A minibinder against a DUF4404 family protein from Gammaproteobacteria

Target sequence: MSKERIRELLGQLKEEIRRTDVDDELQAMMGELDADIHGVIENEEDVSAVVDRAKELEADFATRHPAAAGFFREVIDLLVRMGI

Starting binder: SEKEAEEFLTKLVSTLITGLRNGEAPLDIFEKLETLSKNYFKKAGRGDADKMIDGAKETIESAVKSGDKKLAIEFLFIFVLTIILPVAIILRNN

The predicted pose of the binder on its target:
Amino acid sequence: MSKERIRELLGQLKEEIRRTDVDDELQAMMGELDADIHGVIENEEDVSAVVDRAKELEADFATRHPAAAGFFREVIDLLVRMGI
Amino acid sequence: SEKEAEEFLTKLVSTLITGLRNGEAPLDIFEKLETLSKNYFKKAGRGDADKMIDGAKETIESAVKSGDKKLAIEFLFIFVLTIILPVAIILRNN
């Protein structure tokens, strides 16, 4: 039930992203997040794989927007605490 | 609970989409998402998520300060997608 609901919500977000003029680089980043979420709900990815993705997002994003580095660092820290 | 997580995510997504379609300012949208997220994670025993949410606020504020409204809107999507990850893990563990 919850898995199906998350899929529905992701579909709604994907449709709204498509209607929005989102930068190609950020659209790719959003697509990677979507894939990570699917991997988690299908029980195909563990927290370490998601953490590795978040580290890549931090590195890519911090060059353009240093304030975002703090956000992704806190995301990484939270996910590690939940996975341990 | 599963129901609380589903209601939270449903409200989070609908708040974002409705806000964007109504032309709301990105920070006004984020403040609604912030309230919903802090309330949910506190009830879920993950008040430690506040630092992540505060970091997201700083990011959106920085985008708005720089005049980059497009980036602020894009980060709202990133924030919501990123929030779904810990909630999905909570649901999987239950």

All structures and binding outcomes described here were predicted by computer, and none was measured.

The first mutant changed the binder's Ile60 to Val, and the modelled interface stayed about the same. Neither side chain, on the binder's third helix, made lasting contact with the target, so the lost methyl group had little to affect. The starting binder remained the working design.

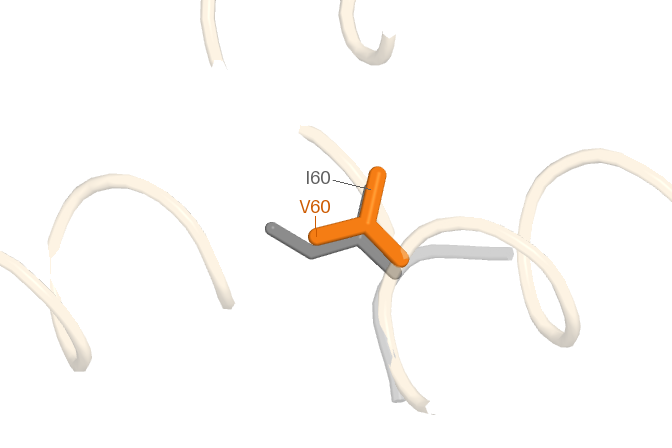
Ile60 to Val, with the old side chain gray and the new one orange; target residues are blue in these close-ups, but none is near enough to appear here. Here and below, any dashes link polar atoms that lie close in one sampled model; the discussion ignores those that don't recur across predictions.

Swapping Gly55 to Leu, on the same helix, left the binder about as likely to bind, by the model. Glycine had only grazed the target's Phe71, whereas leucine lay against its Gly70, Phe71 and Glu74, and the binder's Lys51 gained a salt bridge to that glutamate. The added contacts brought no evident benefit, and the swap was not kept.

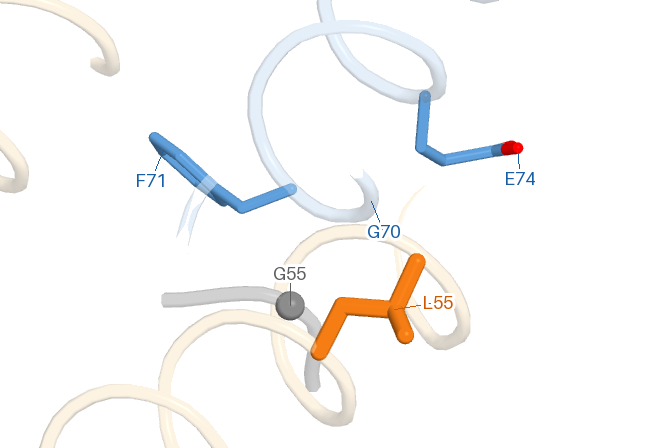
Gly55 to Leu, with target Gly70, Phe71 and Glu74.

With Met52 to Val, the modelled interface again held level. The shorter, branched side chain reached the same target residues, Phe71, Glu74, Val75 and Leu78, suggesting that this largely hydrophobic patch did not need methionine's length. The working design kept Met52.

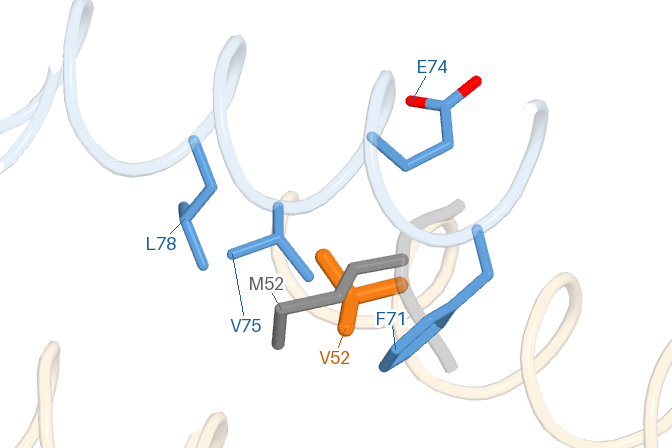
Met52 to Val, with target Phe71, Glu74, Val75 and Leu78.

Arg46 to Leu, in a binder loop, made no appreciable difference to predicted binding. The arginine had sat near the like charge of the target's Arg81, while leucine settled against the target's Leu78 and Met82. Trading possible repulsion for hydrophobic contact was chemically reasonable, but the contacts did not explain why it gained nothing. It was left out.

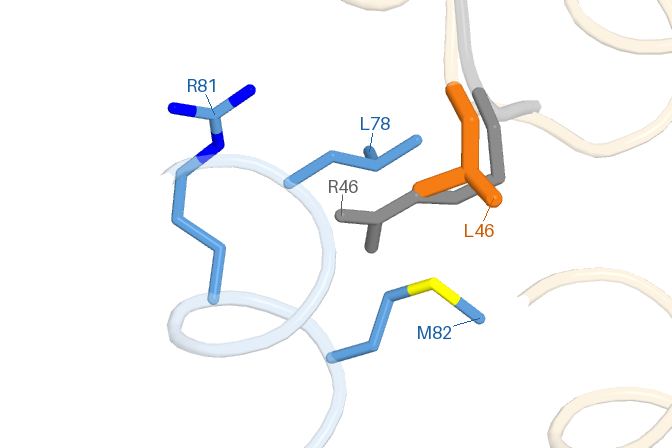
Arg46 to Leu, with target Leu78, Arg81 and Met82.

The next mutant, Glu58 to Gln, was neither more nor less likely to bind, by the model. This third-helix position had no consistent target partner with or without its charge. The binder's Leu85 picked up a contact with the target's Leu79, but the working design stayed as it was.

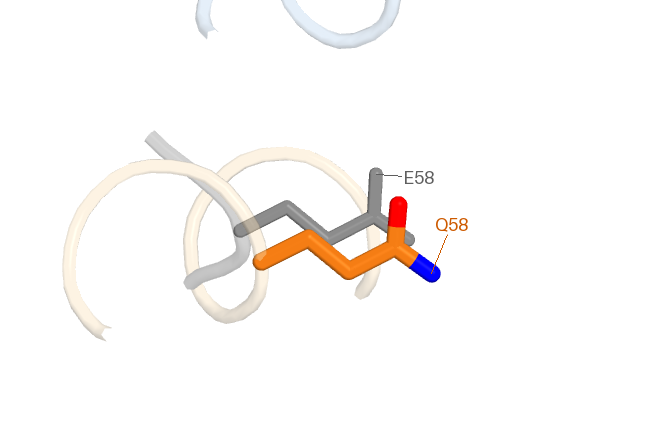
Glu58 to Gln, with no target residue near enough to be drawn.

On the first helix, Thr10 to Val left the modelled interface essentially unchanged. Threonine's hydroxyl had hydrogen-bonded to the target's Arg5, and the similarly shaped valine rested against the target's Arg5 and Leu9 instead. Nonpolar contact may have made up for the lost bond. Thr10 was retained.

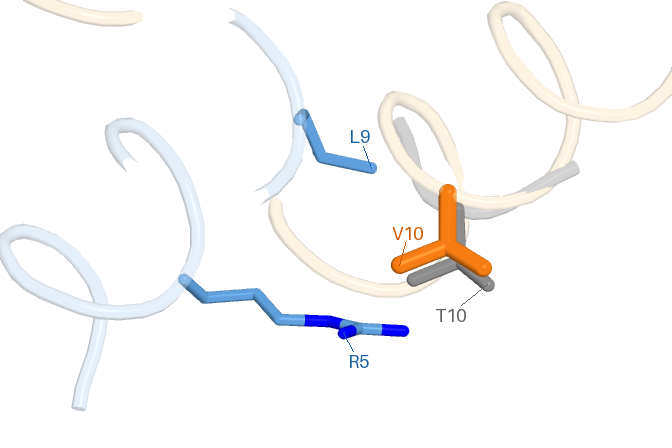
Thr10 to Val, with target Arg5 and Leu9.

When Glu6 to Tyr was combined with Phe77 to Ile, the modelled interface deteriorated. Tyrosine touched the target's Ser2 and Ile6 but lost the glutamate's hydrogen bonds to Ser2 and its contact with Arg5. On the fourth helix, Phe77 had spanned the target's Glu16, Ile17, Thr20 and Met30, of which isoleucine reached only Ile17. An underfilled pocket was a plausible cause, although neither swap was tested alone. Both were discarded.

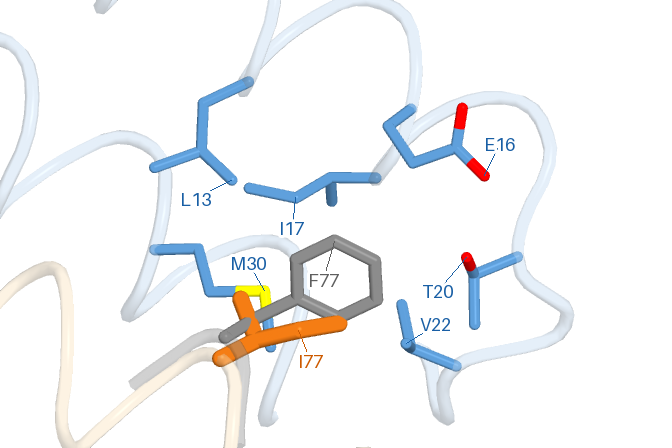
Phe77 to Ile, with target Leu13, Glu16, Ile17, Thr20, Val22 and Met30.

Phe75 to Ile together with Phe77 to Tyr made the binder less likely to bind, by the model. Phe75 had met the target's Phe61 and Phe71, and isoleucine lost both aromatic partners. Tyr77 added hydrogen bonds to the target's Thr20 and the backbone of Glu16, but no longer reached Met30. These bonds and some new hydrophobic contacts elsewhere apparently did not repay the losses. Blame could not be divided between the swaps, and neither was kept.

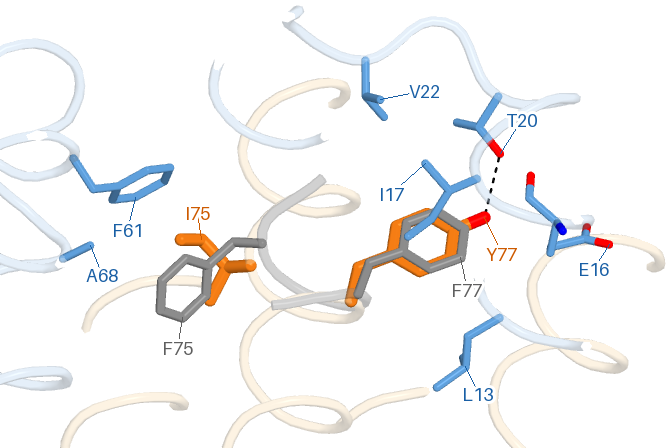
Phe77 to Tyr and Phe75 to Ile, with target Leu13, Glu16, Ile17, Thr20, Val22, Phe61 and Ala68.

Pairing Glu6 to Phe with Ile73 to Tyr left predicted binding about where it was. Phenylalanine gave up the hydrogen bonds to the target's Ser2 but lay along its Ser2, Arg5 and Ile6. Ile73 had only brushed the target's Thr20, and tyrosine found no regular partner. The pair was not adopted, but it suggested that an aromatic ring at position 6 was tolerable, pointing further suspicion at position 77 in the earlier Glu6 to Tyr mutant.

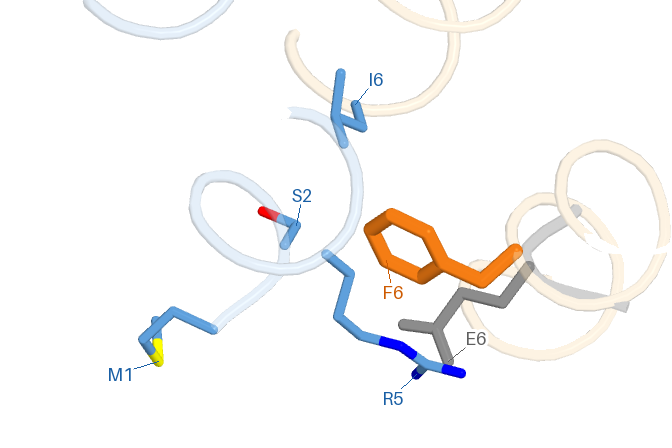
Glu6 to Phe, with target Met1, Ser2, Arg5 and Ile6.

The modelled interface improved with Glu2 to Asp and Ser66 to Ala. Both acidic side chains at position 2 only skimmed the target's Ser2, and position 66, on the third helix, stayed clear of the target. The contacts therefore did not explain the gain, and neither swap could be credited alone. Both entered the working design.

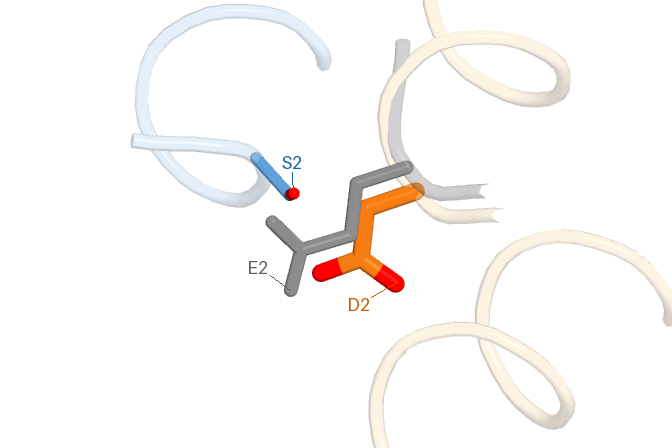
Glu2 to Asp, with target Ser2.

Asp48 to Glu, on the third helix, caused the modelled interface to deteriorate. Aspartate had formed a salt bridge with the target's Arg81, whereas glutamate, one methylene longer, lost it and lay against the target's Leu78. The binder's Leu85 also exchanged target Asp36 for Leu79. Since the charge was unchanged, the ion pair probably depended on side-chain length. Asp48 stayed.

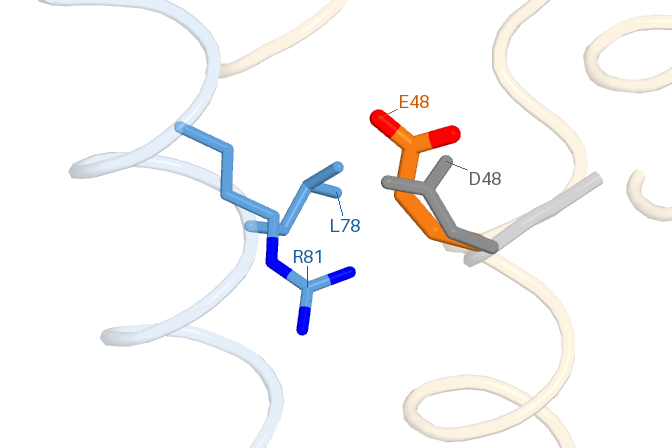
Asp48 to Glu, with target Leu78 and Arg81.

Changing the binder's Leu71 to Phe made it more likely to bind, by the model. This fourth-helix leucine had been only loosely in touch with the target's Leu26 and His65, and the larger ring engaged both, along with Phe61. Better filling of this partly aromatic site seemed to outweigh the losses nearby, where the binder's Phe75 left target Phe61 and its Lys70 lost contact with Val22 and a hydrogen bond to the Asp21 backbone. The swap was carried forward.

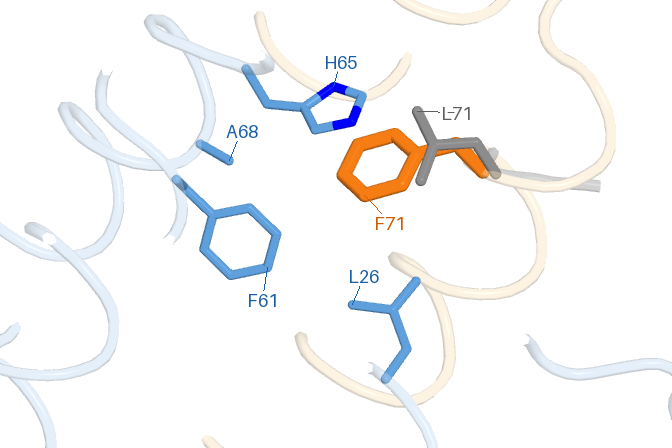
Leu71 to Phe, with target Leu26, Phe61, His65 and Ala68.

Reversing a first-helix charge, Arg21 to Glu, had no clear effect on the modelled interface. Arginine had paired with the target's Glu16 while sitting near the like charge of its Arg19, and glutamate did the opposite. Each thus had one attraction and one repulsion, which probably explained the tie. Arg21 was kept.

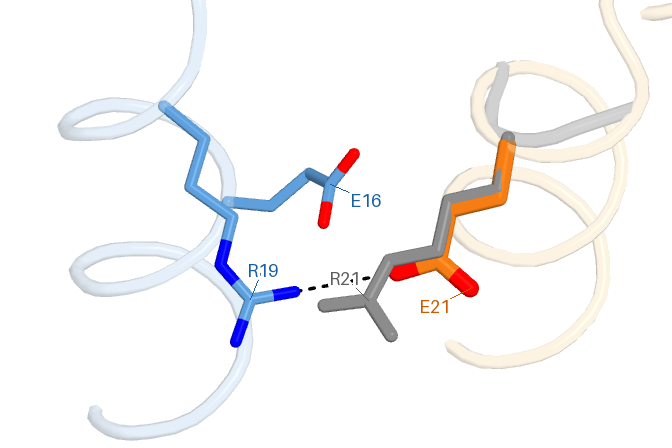
Arg21 to Glu, with target Glu16 and Arg19.

The mutant carrying Thr59 to Leu and Arg92 to Trp was far less likely to bind, by the model. Thr59 had hydrogen-bonded to the backbone of the target's Ala67 and Ala68, and leucine stayed beside them without those bonds. Arg92, at the end of the fourth helix, had bonded to the target's Asn43 and the backbone of Val40 and Glu45. Tryptophan lay instead against the target's Lys3, Ile6 and Ile41. The binder's Glu6 also left target Ser2 for a salt bridge with Arg5. Losing two polar anchors at once was the likely cause, though their shares were unknown. Both swaps were dropped.

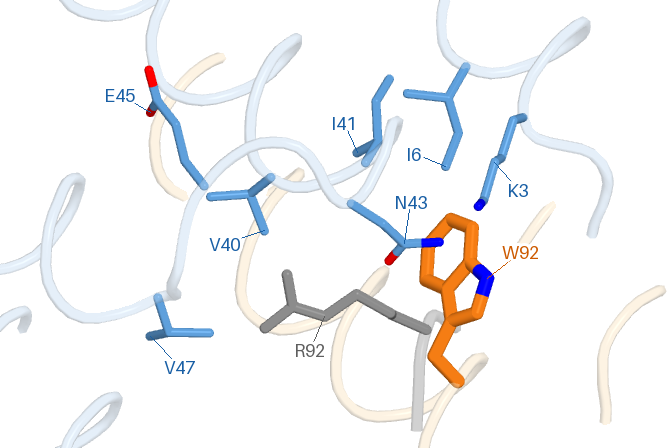
Arg92 to Trp, with target Lys3, Ile6, Val40, Ile41, Asn43, Glu45 and Val47.

With Pro86 to Leu, the modelled interface improved. In the working design, proline had touched the target's Met82, while leucine met its Leu79. Among several shifts elsewhere, the binder's Ile89 gained target Val40 and its Met52 lost target Leu78. Proline lacks the backbone NH needed for helical hydrogen bonding, so leucine may have regularized the fourth helix while suiting the hydrophobic surface opposite. It joined the working design.

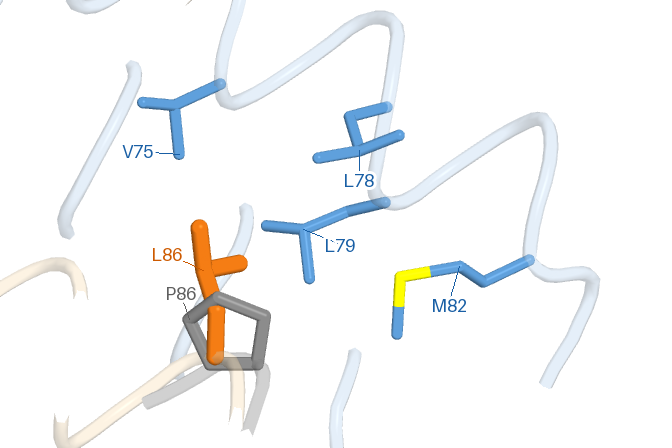
Pro86 to Leu, with target Val75, Leu78, Leu79 and Met82.

Lys70 to Gln neither raised nor lowered predicted binding appreciably. Lysine had made salt bridges to Asp21 and Asp23 in a target loop, plus a hydrogen bond to the Asp21 backbone, whereas glutamine hardly reached the loop. The binder's Glu74 was also no longer close to the like charge of Asp23. That relief may have offset the loss, or the salt bridges may have been worth little. Lys70 remained.

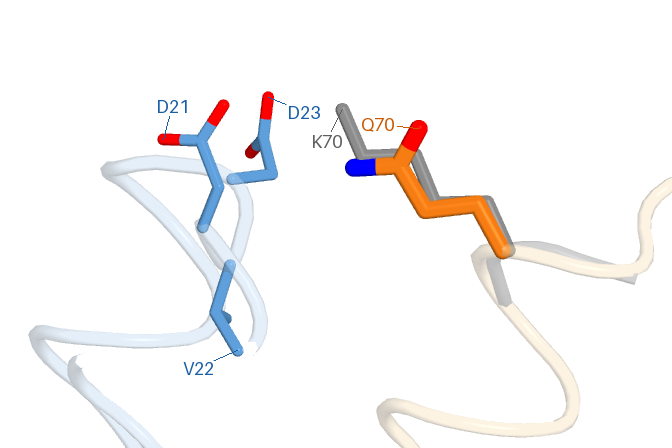
Lys70 to Gln, with target Asp21, Val22 and Asp23.

Ile17 to Leu with Glu74 to Asn also left the modelled interface much as before. Leucine kept isoleucine's contacts with the target's Gln12 and Glu16. Asparagine removed the charge near target Asp23 and bonded to the backbone of both Asp21 and Asp23, but lost Met30. Meanwhile, the binder's Lys70 lost its Asp23 salt bridge and its bond to the Asp21 backbone. Gains and losses may have cancelled, and neither swap was taken up.

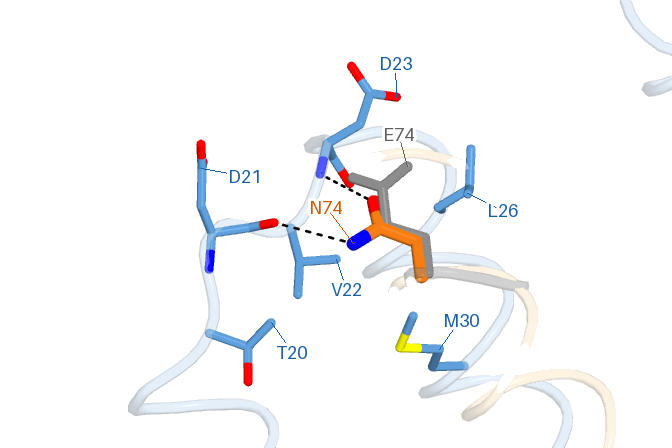
Glu74 to Asn, with target Thr20, Asp21, Val22, Asp23, Leu26 and Met30.

The best design overall carried Glu2 to Asp, Ser66 to Ala, Leu71 to Phe and Pro86 to Leu. By the model it was far more likely to bind than the starting binder, and its interface was predicted with confidence.

Final binder: SDKEAEEFLTKLVSTLITGLRNGEAPLDIFEKLETLSKNYFKKAGRGDADKMIDGAKETIESAVKAGDKKFAIEFLFIFVLTIILLVAIILRNN

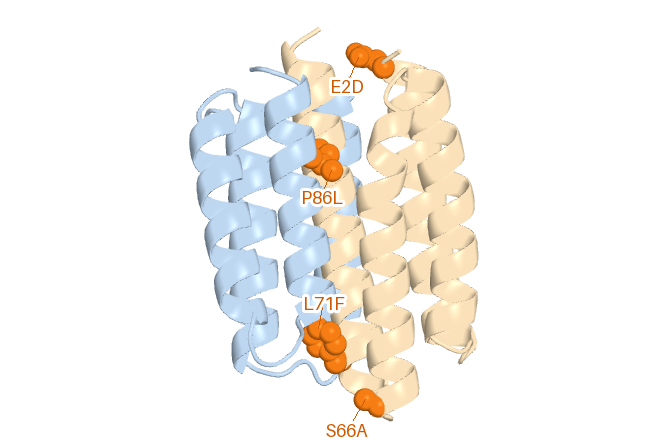
The final complex, with the target pale blue, the binder pale orange and side chains that differ from the start as orange spheres.

The predictions favored a binder whose fourth helix laid hydrophobic side chains along the target's helices. They favored phenylalanine at binder position 71, against target Leu26, Phe61 and His65, and leucine over proline at 86, against target Leu79. Phe75 and Phe77 appeared worth keeping, although they were only replaced in double mutants. The binder's Leu81, Leu85 and Ile89 extended this face across target Leu33, Ile37 and Val50, but were never varied.

Around that core, the predictions favored a short acid at binder position 48 for target Arg81, and hydrogen-bond donors at 59 and 92, Thr and Arg here, for the target's backbone. Binder positions 10, 21, 46, 52, 55 and 70 tolerated the alternatives tried without gaining from them. The changes to avoid, by the model, were lengthening Asp48, shrinking the core aromatics, and replacing Thr59 and Arg92 together with bulky hydrophobic residues.